# Side-chain swaps in a minibinder against the ADGRV1 Calx-beta domain

The starting design was a 76-residue minibinder modelled against a Calx-beta domain of human adhesion G-protein coupled receptor V1 (ADGRV1).

Target sequence: KPYGVLSFNSVLFERTVIIDEDRISRYEEITVVRNGGTHGNVSANWVLTRNSTDPSPVTADIRPSSGVLHFAQGQMLATIPLTVVDDDLPEEAEAYLLQIL

Starting binder: MEELKKKLKRYNNGGLIIKYKVKGKTTLPIFIFISELDDDDEDDEEKLKKAIEENEKEIEKRIKEAKEKYEELKKS

Predicted starting complex, target first:
């Protein structure tokens, strides 16, 4: 299987990130792994969507909400960079789905 | 059948990100799903429905856990 299969790293179950009050945003990097073969350049689109019916754009909370992953010949890892938007108000938990297309 | 495949694709090799904020602290739990259903099973409607149900239950479980943690932090 020369091109491999893209997946998230299954050993990463939960991370808690604490953002100090003097920070406006926080960067987070999600690792994607290319398994089963690393032959050739491959690309995959990814999207981040809300797991709710809220019509507001996801980018008000986390950005960007889509992009393209690129793996070069032989490259096994790539990251999705996300910025978590922070404000001063308490927020009840909200869920988002990150998908590799 | 196409709708079932679309639903499963939404969860297959996907991630669940939950964000909440209490007392100026933002928590971002990230959970990674790995589907047990391979490509050969895409034509088996019952296996597709079962895989979707299992993923939906896991998502609901994680959301519930996060909401409980949010309430716990609010009290402290």
């Amino acid at each position: 299987k020369p091109y491999g299969v893209l997946s998230f790293n299954s050993v990463l179950f939960e991370r808690t990130v604490i953002i100090d009050e003097d920070r406006i945003s926080r960067y987070e990097e999600i690792t994607v792994v290319r398994n089963g073969g690393t032959h050739g350049n491959v690309s995959a689109n990814w999207v981040l969507t809300r797991n709710s019916t809220d019509p507001s754009p996801v980018t008000a909370d986390i950005r960007p909400s889509s992009g393209v992953l690129h793996f070069a010949q032989g490259q096994m890892l790539a990251t999705i960079p996300l910025t978590v938007v922070d404000d001063d108000l308490p927020e009840e938990a909200e869920a988002y789905l990150l998908q590799i297309l | 059948m196409e709708e079932l495949k679309k639903k499963l694709k939404r969860y297959n090799n996907g991630g669940l990100i939950i964000k909440y904020k209490v007392k100026g602290k933002t928590t971002l739990p990230i959970f990674i799903f790995i589907s047990e259903l391979d490509d050969d099973d895409e034509d088996d409607e019952e296996k597709l429905k079962k895989a979707i149900e299992e993923n939906e239950k896991e998502i609901e479980k994680r959301i519930k856990e996060a909401k409980e943690k949010y309430e716990e932090l609010k009290k402290s």

The binder's first strand paired through backbone hydrogen bonds with target Glu91, Glu94, Tyr96 and Leu98, and its Lys19 and Lys21 formed salt bridges with an acidic target loop. The second strand lay against target residues including Phe8, Thr16 and Ile19, while the first and third helices added flanking contacts. All structures and changes in binding described here were computed, not measured.

## Threonine 27 to tyrosine and isoleucine 32 to serine

In the binder's second strand, Thr27 touched target Thr16, and Ile32 touched target Phe8 and Asn9. This candidate had higher predicted affinity than the start and became the current lead. Tyr27 also reached target Ile18, and Ser32 hydrogen-bonded to the target's Phe8 backbone. Either swap could have helped secure the strand.

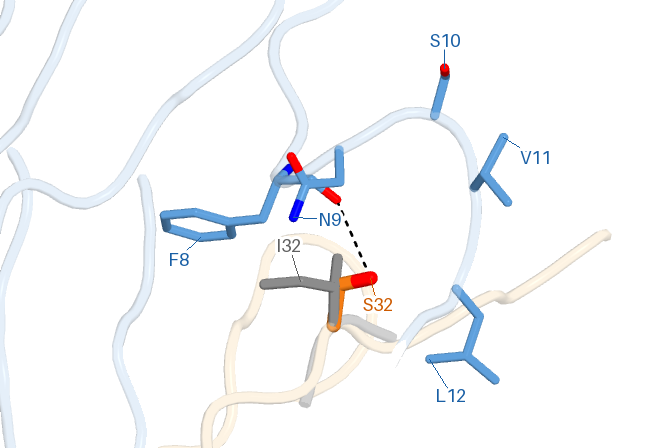
Isoleucine 32 to serine, with the old side chain gray, the new one orange and target Phe8 through Leu12 blue. Each close-up shows one of several predicted models, with close polar atoms joined by dashes; only those that persist from model to model count as bonds in the text.

## Threonine 26 to proline

Binder Thr26, in the second strand, paired with the backbone of target Ile19 and hydrogen-bonded to target Asp86. With proline there, affinity was predicted to fall sharply. Pro26 still touched Ile19 but made neither bond. Proline lacks both an amide hydrogen and a hydroxyl, which probably explains the loss.

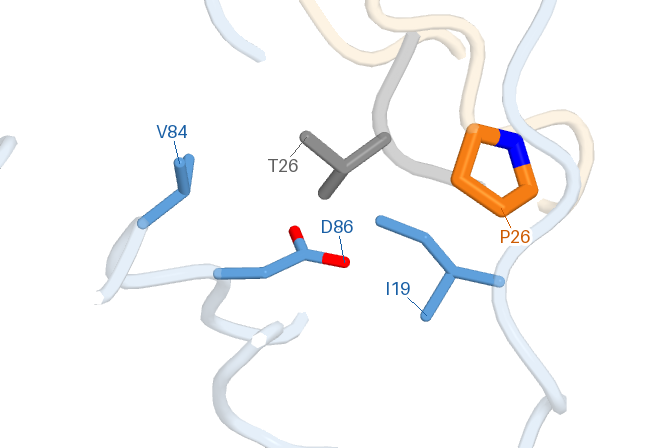
Threonine 26 to proline, beside target Ile19, Val84 and Asp86.

## Lysine 19 to isoleucine and isoleucine 59 to threonine

Binder Lys19 contacted target Val84, Glu91 and Glu94; Ile59, in the third helix, grazed target Asn51 and Leu97. Under these swaps, the modelled interface became far weaker, and the binder could not be placed reliably. Losing a charge beside the acidic loop or disturbing the helix may have been responsible.

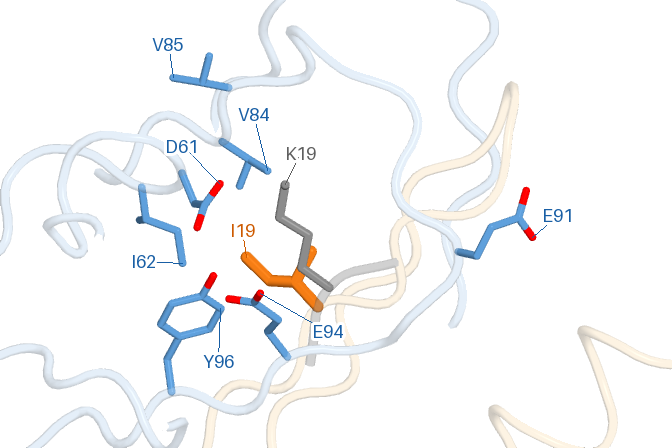
Lysine 19 to isoleucine, with target Val84, Glu91 and Glu94.

## Arginine 10 to asparagine

From the binder's first helix, Arg10 hydrogen-bonded to target Thr49 and Arg50 and rested on Leu97. The candidate's predicted affinity roughly matched the current lead's, and the swap was not kept. Asn10 bonded to target Gln99 instead, suggesting that the arginine's contacts were replaceable.

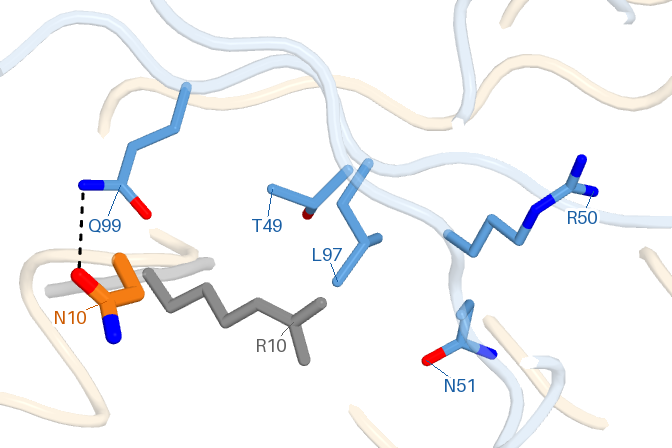
Arginine 10 to asparagine, near target Thr49, Arg50, Leu97 and Gln99.

## Glycine 15 to threonine

Binder Gly15, in the first strand, paired with the backbone of target Leu98. With threonine, affinity was expected to stay about level. Thr15 kept the pairing and touched target Phe8, so there appeared to be room for a side chain but little reward.

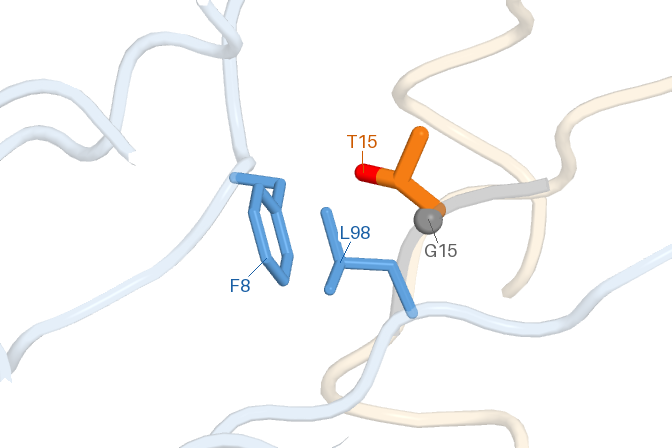
Glycine 15 to threonine, beside target Phe8 and Leu98.

## Serine 32 to tryptophan

Binder Ser32 touched target Phe8 and bonded to its backbone. Under this swap, the computed interface grew neither clearly stronger nor weaker. Trp32 spread across target Phe8, Leu12, Phe13 and Ile30, but binder Arg10 lost its contacts, possibly offsetting the added packing.

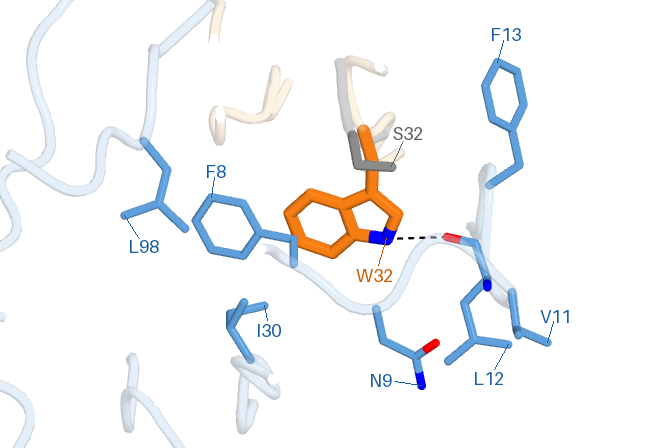
Serine 32 to tryptophan, among target Phe8, Leu12, Phe13 and Ile30.

## Isoleucine 17 to arginine and leucine 28 to tyrosine

On the binder's two strands, Ile17 lay against target Tyr96, and Leu28 against target Glu28 and Val84. The candidate's predicted affinity was similar to the current lead's. Both new residues kept their backbone pairing and engaged target Glu28, Arg17 by a salt bridge and Tyr28 by a hydrogen bond. These bonds may only have repaid the cost of burying polar groups.

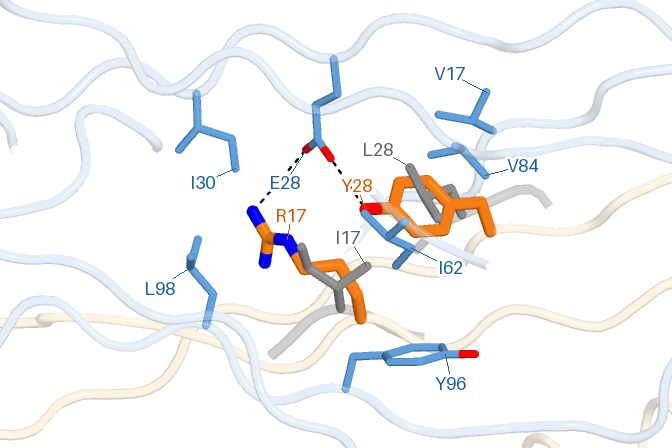
Isoleucine 17 to arginine and leucine 28 to tyrosine, with target Glu28, Val84 and Tyr96.

## Alanine 66 to methionine

Ala66, in the binder's third helix, only brushed target Ala93. With methionine, predicted affinity stayed about the same. Met66 made equally marginal contact, so its extra length apparently found little to grip.

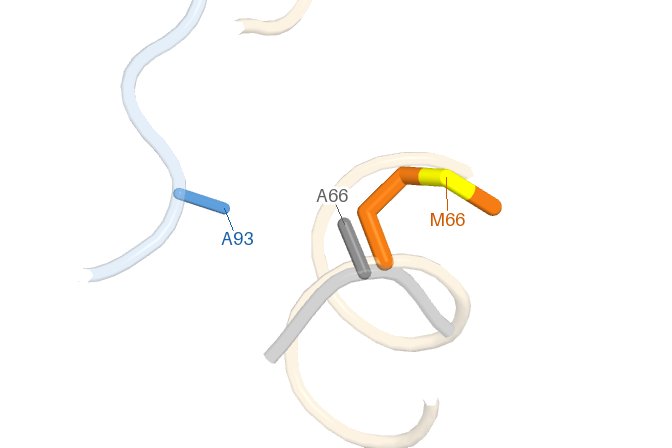
Alanine 66 to methionine, near target Ala93.

## Tyrosine 27 to methionine and phenylalanine 33 to valine

Binder Tyr27 covered target Thr16 and Ile18, while Phe33, in a binder loop, scarcely reached target Leu97. Under these swaps, the predicted interface weakened greatly, leaving no dependable binding geometry. Either ring might have supported the interface or the binder's fold; their effects were not separated.

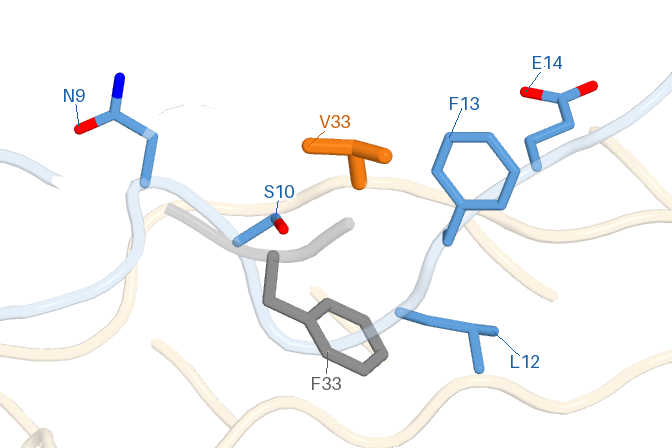
Phenylalanine 33 to valine, with the old binder overlaid on the new pose, near target Asn9, Phe13 and Glu14.

## Isoleucine 17 to phenylalanine

Binder Ile17 met target Tyr96 through both backbone and side chain. The phenylalanine candidate roughly equalled the current lead in computed affinity. Its ring entered a hydrophobic cluster including target Phe13, Leu48, Ile62 and Leu82, while some contacts elsewhere lapsed. The contacts did not explain why so much new packing brought no gain.

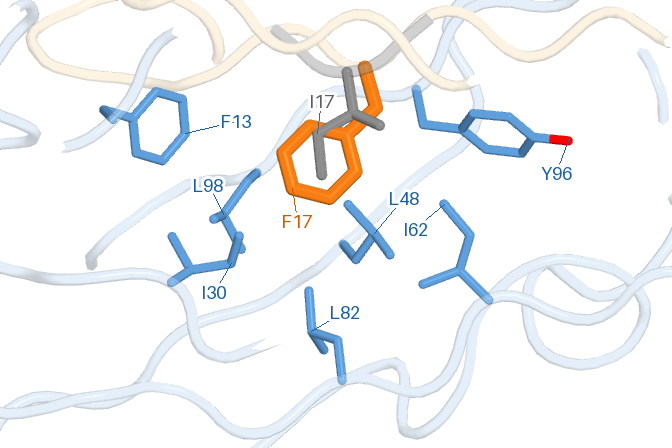
Isoleucine 17 to phenylalanine, among target Phe13, Leu48, Ile62, Leu82 and Tyr96.

## Lysine 25 to asparagine and phenylalanine 31 to histidine

In the binder's second strand, Lys25 touched target Ile18 and formed a salt bridge with Asp20; Phe31 touched target Glu14. With both replaced, affinity was predicted to drop steeply, and no trustworthy pose emerged. Removing the charge pair, the phenyl ring or both may have loosened the strand.

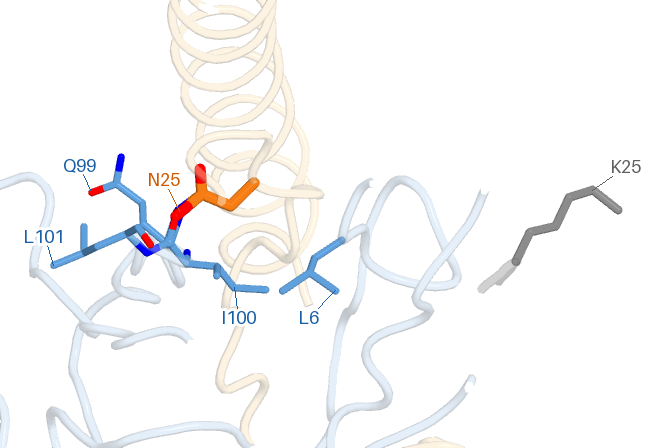
Lysine 25 to asparagine, with the old binder overlaid on the new pose, near target Leu6, Gln99 and Ile100.

## Alanine 66 to threonine

Binder Ala66 lay just within reach of target Ala93. Under this swap, the modelled interface became weaker. Thr66 made no lasting target contact, and binder Lys19 traded its salt bridge with target Glu91 for one with Asp61. Since methionine was tolerated, the likelier cause was not size but beta-branching, which suits helices poorly.

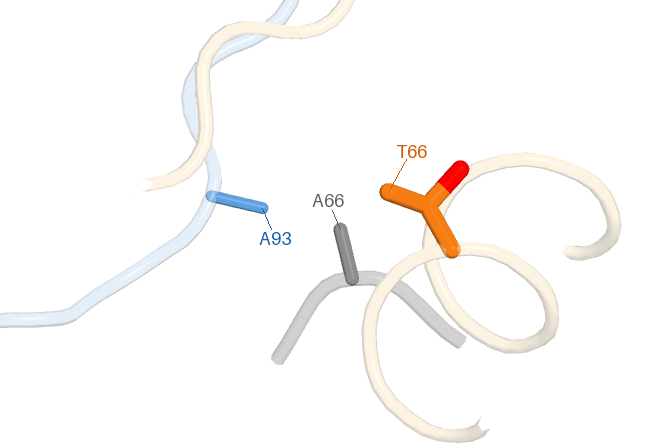
Alanine 66 to threonine, near target Ala93.

## Leucine 28 to tyrosine and arginine 62 to tyrosine

Binder Leu28 paired with the backbone of target Val17, and Arg62, in the third helix, formed a salt bridge with target Glu14. The candidate's predicted affinity fell below the current lead's. Tyr28 bonded to target Glu28 but lost the pairing, and Tyr62 found no steady partner. Tyr28 had been tolerated alongside Arg17, which pointed tentatively to the lost salt bridge.

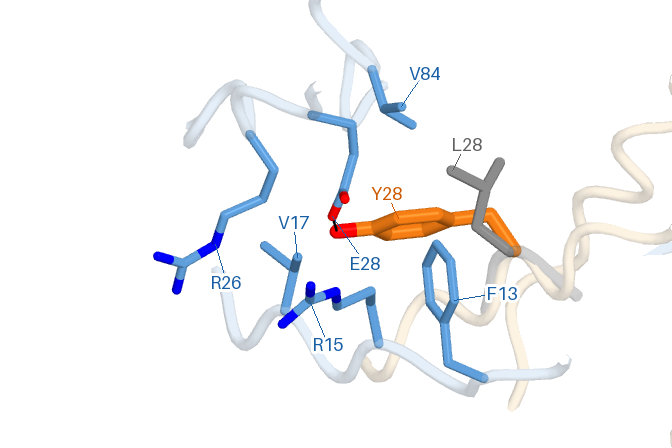
Leucine 28 to tyrosine, with target Arg15, Val17, Glu28 and Val84.

## Glycine 14 to methionine

Gly14, in the binder's first strand, made only glancing contact with target Phe8 and Leu98. With methionine, affinity was predicted to rise slightly, and this candidate became the current lead. Met14 lay across target Leu97 and Gln99, probably covering surface that glycine could not, although binder Arg10 lost contacts.

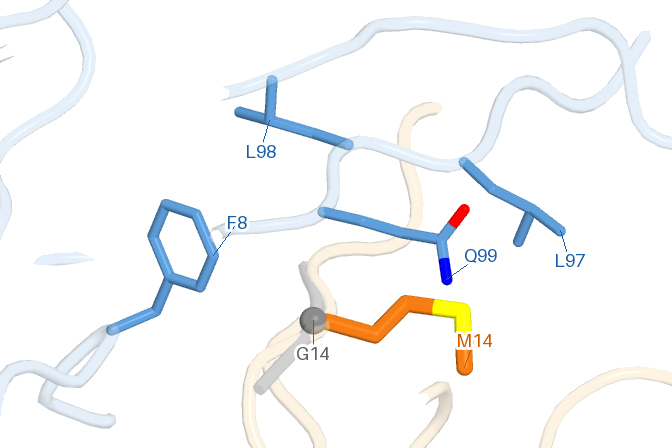
Glycine 14 to methionine, beside target Phe8, Leu97, Leu98 and Gln99.

## Isoleucine 30 to leucine

Binder Ile30, in the second strand, touched the target's Phe13, Arg15 and Ile30. Under this swap, the computed interface became slightly stronger, and leucine was carried forward. Leu30 kept the first two contacts and its backbone pairing with Arg15, while binder Leu28 settled against target Val17. Moving the side chain's branch point may have eased the fit.

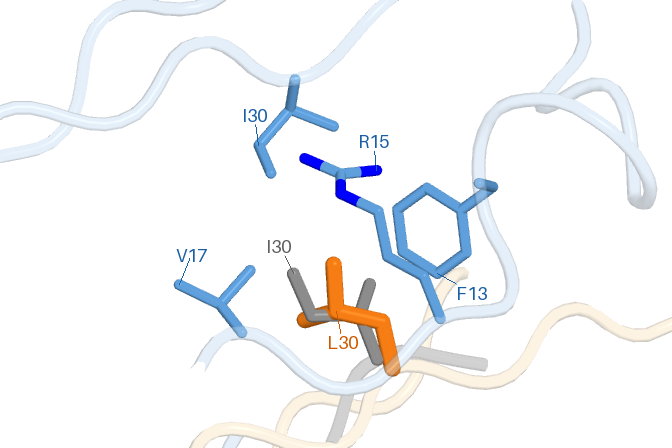
Isoleucine 30 to leucine, with target Phe13, Arg15, Val17 and Ile30.

## Lysine 19 to arginine and leucine 30 to isoleucine

Binder Lys19 formed a salt bridge with target Glu91, and Leu30 rested on target Phe13 and Arg15. The candidate's predicted affinity was close to that of the current lead, which was retained. Arg19 bridged both target Asp61 and Glu91, while binder Ile30 kept leucine's contacts. Small opposing effects may have cancelled.

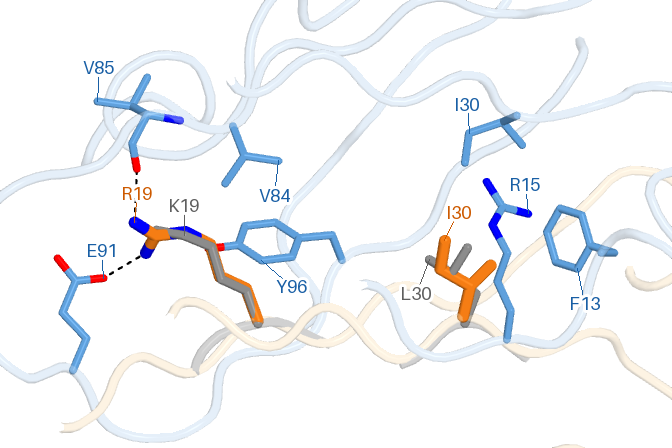
Lysine 19 to arginine and leucine 30 to isoleucine, with target Phe13, Arg15, Glu91 and Tyr96.

## Glycine 15 to isoleucine and tyrosine 70 to valine

Binder Gly15 paired with target Leu98, and Tyr70, in the third helix, leaned on target Glu91 and Glu92. With both swaps, affinity was expected to hold roughly steady. Ile15 added contact with target Phe8, whereas Val70 had no persistent partner. The changes may have balanced, or both mattered little.

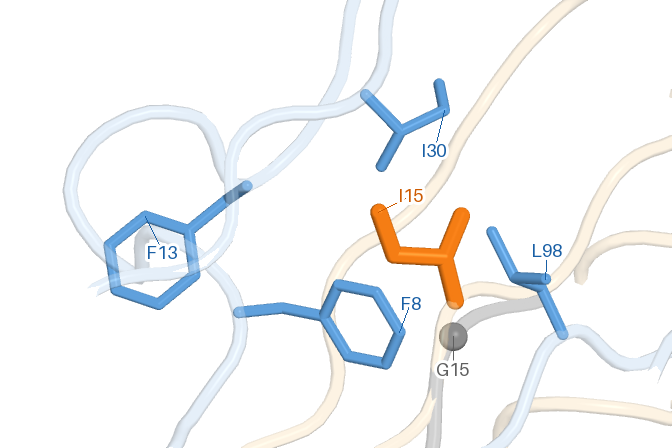
Glycine 15 to isoleucine, near target Phe8, Phe13, Ile30 and Leu98.

## The final design and the target's preferences

The best design combined threonine 27 to tyrosine, isoleucine 32 to serine, glycine 14 to methionine and isoleucine 30 to leucine. Its predicted binding was far better than the start's, with moderate confidence in the modelled interface.

Final binder: MEELKKKLKRYNNMGLIIKYKVKGKTYLPLFSFISELDDDDEDDEEKLKKAIEENEKEIEKRIKEAKEKYEELKKS

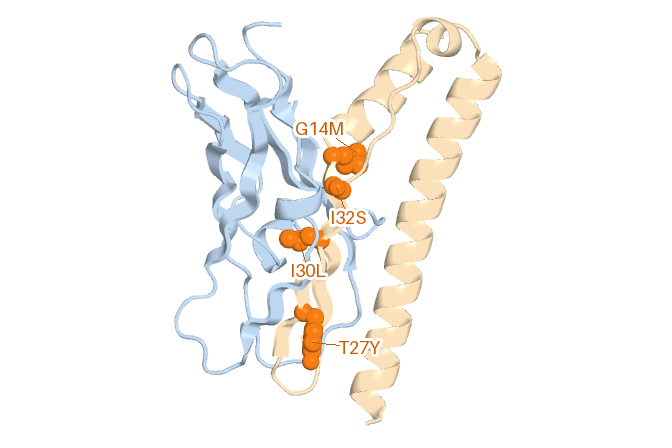
The final complex, with the target pale blue, the binder pale orange and side chains differing from the start as orange spheres.

The predictions favored two backbone-paired binder strands, with positions 15, 17, 19 and 21 following target Leu98 back to Glu91, and positions 26, 28 and 30 following target Ile19 back to Arg15. The best design placed positive side chains at binder positions 19, 21 and 25 opposite target Glu91, Asp86 and Asp20, and hydrophobic ones at 17 and 28, although those two jointly accepted arginine and tyrosine. Binder Met14 and Leu30 were each slightly preferred. Tyr27 and Ser32 were favored as a pair, with tryptophan also tolerated at 32. Extra bulk at 15 or 17 brought no clear predicted benefit.

The predictions disfavored proline at binder position 26 and threonine at 66. Removing the charge from Lys19, Lys25 or Arg62, or the rings from Tyr27 and Phe33, also appeared risky, although each was tested only in a double swap.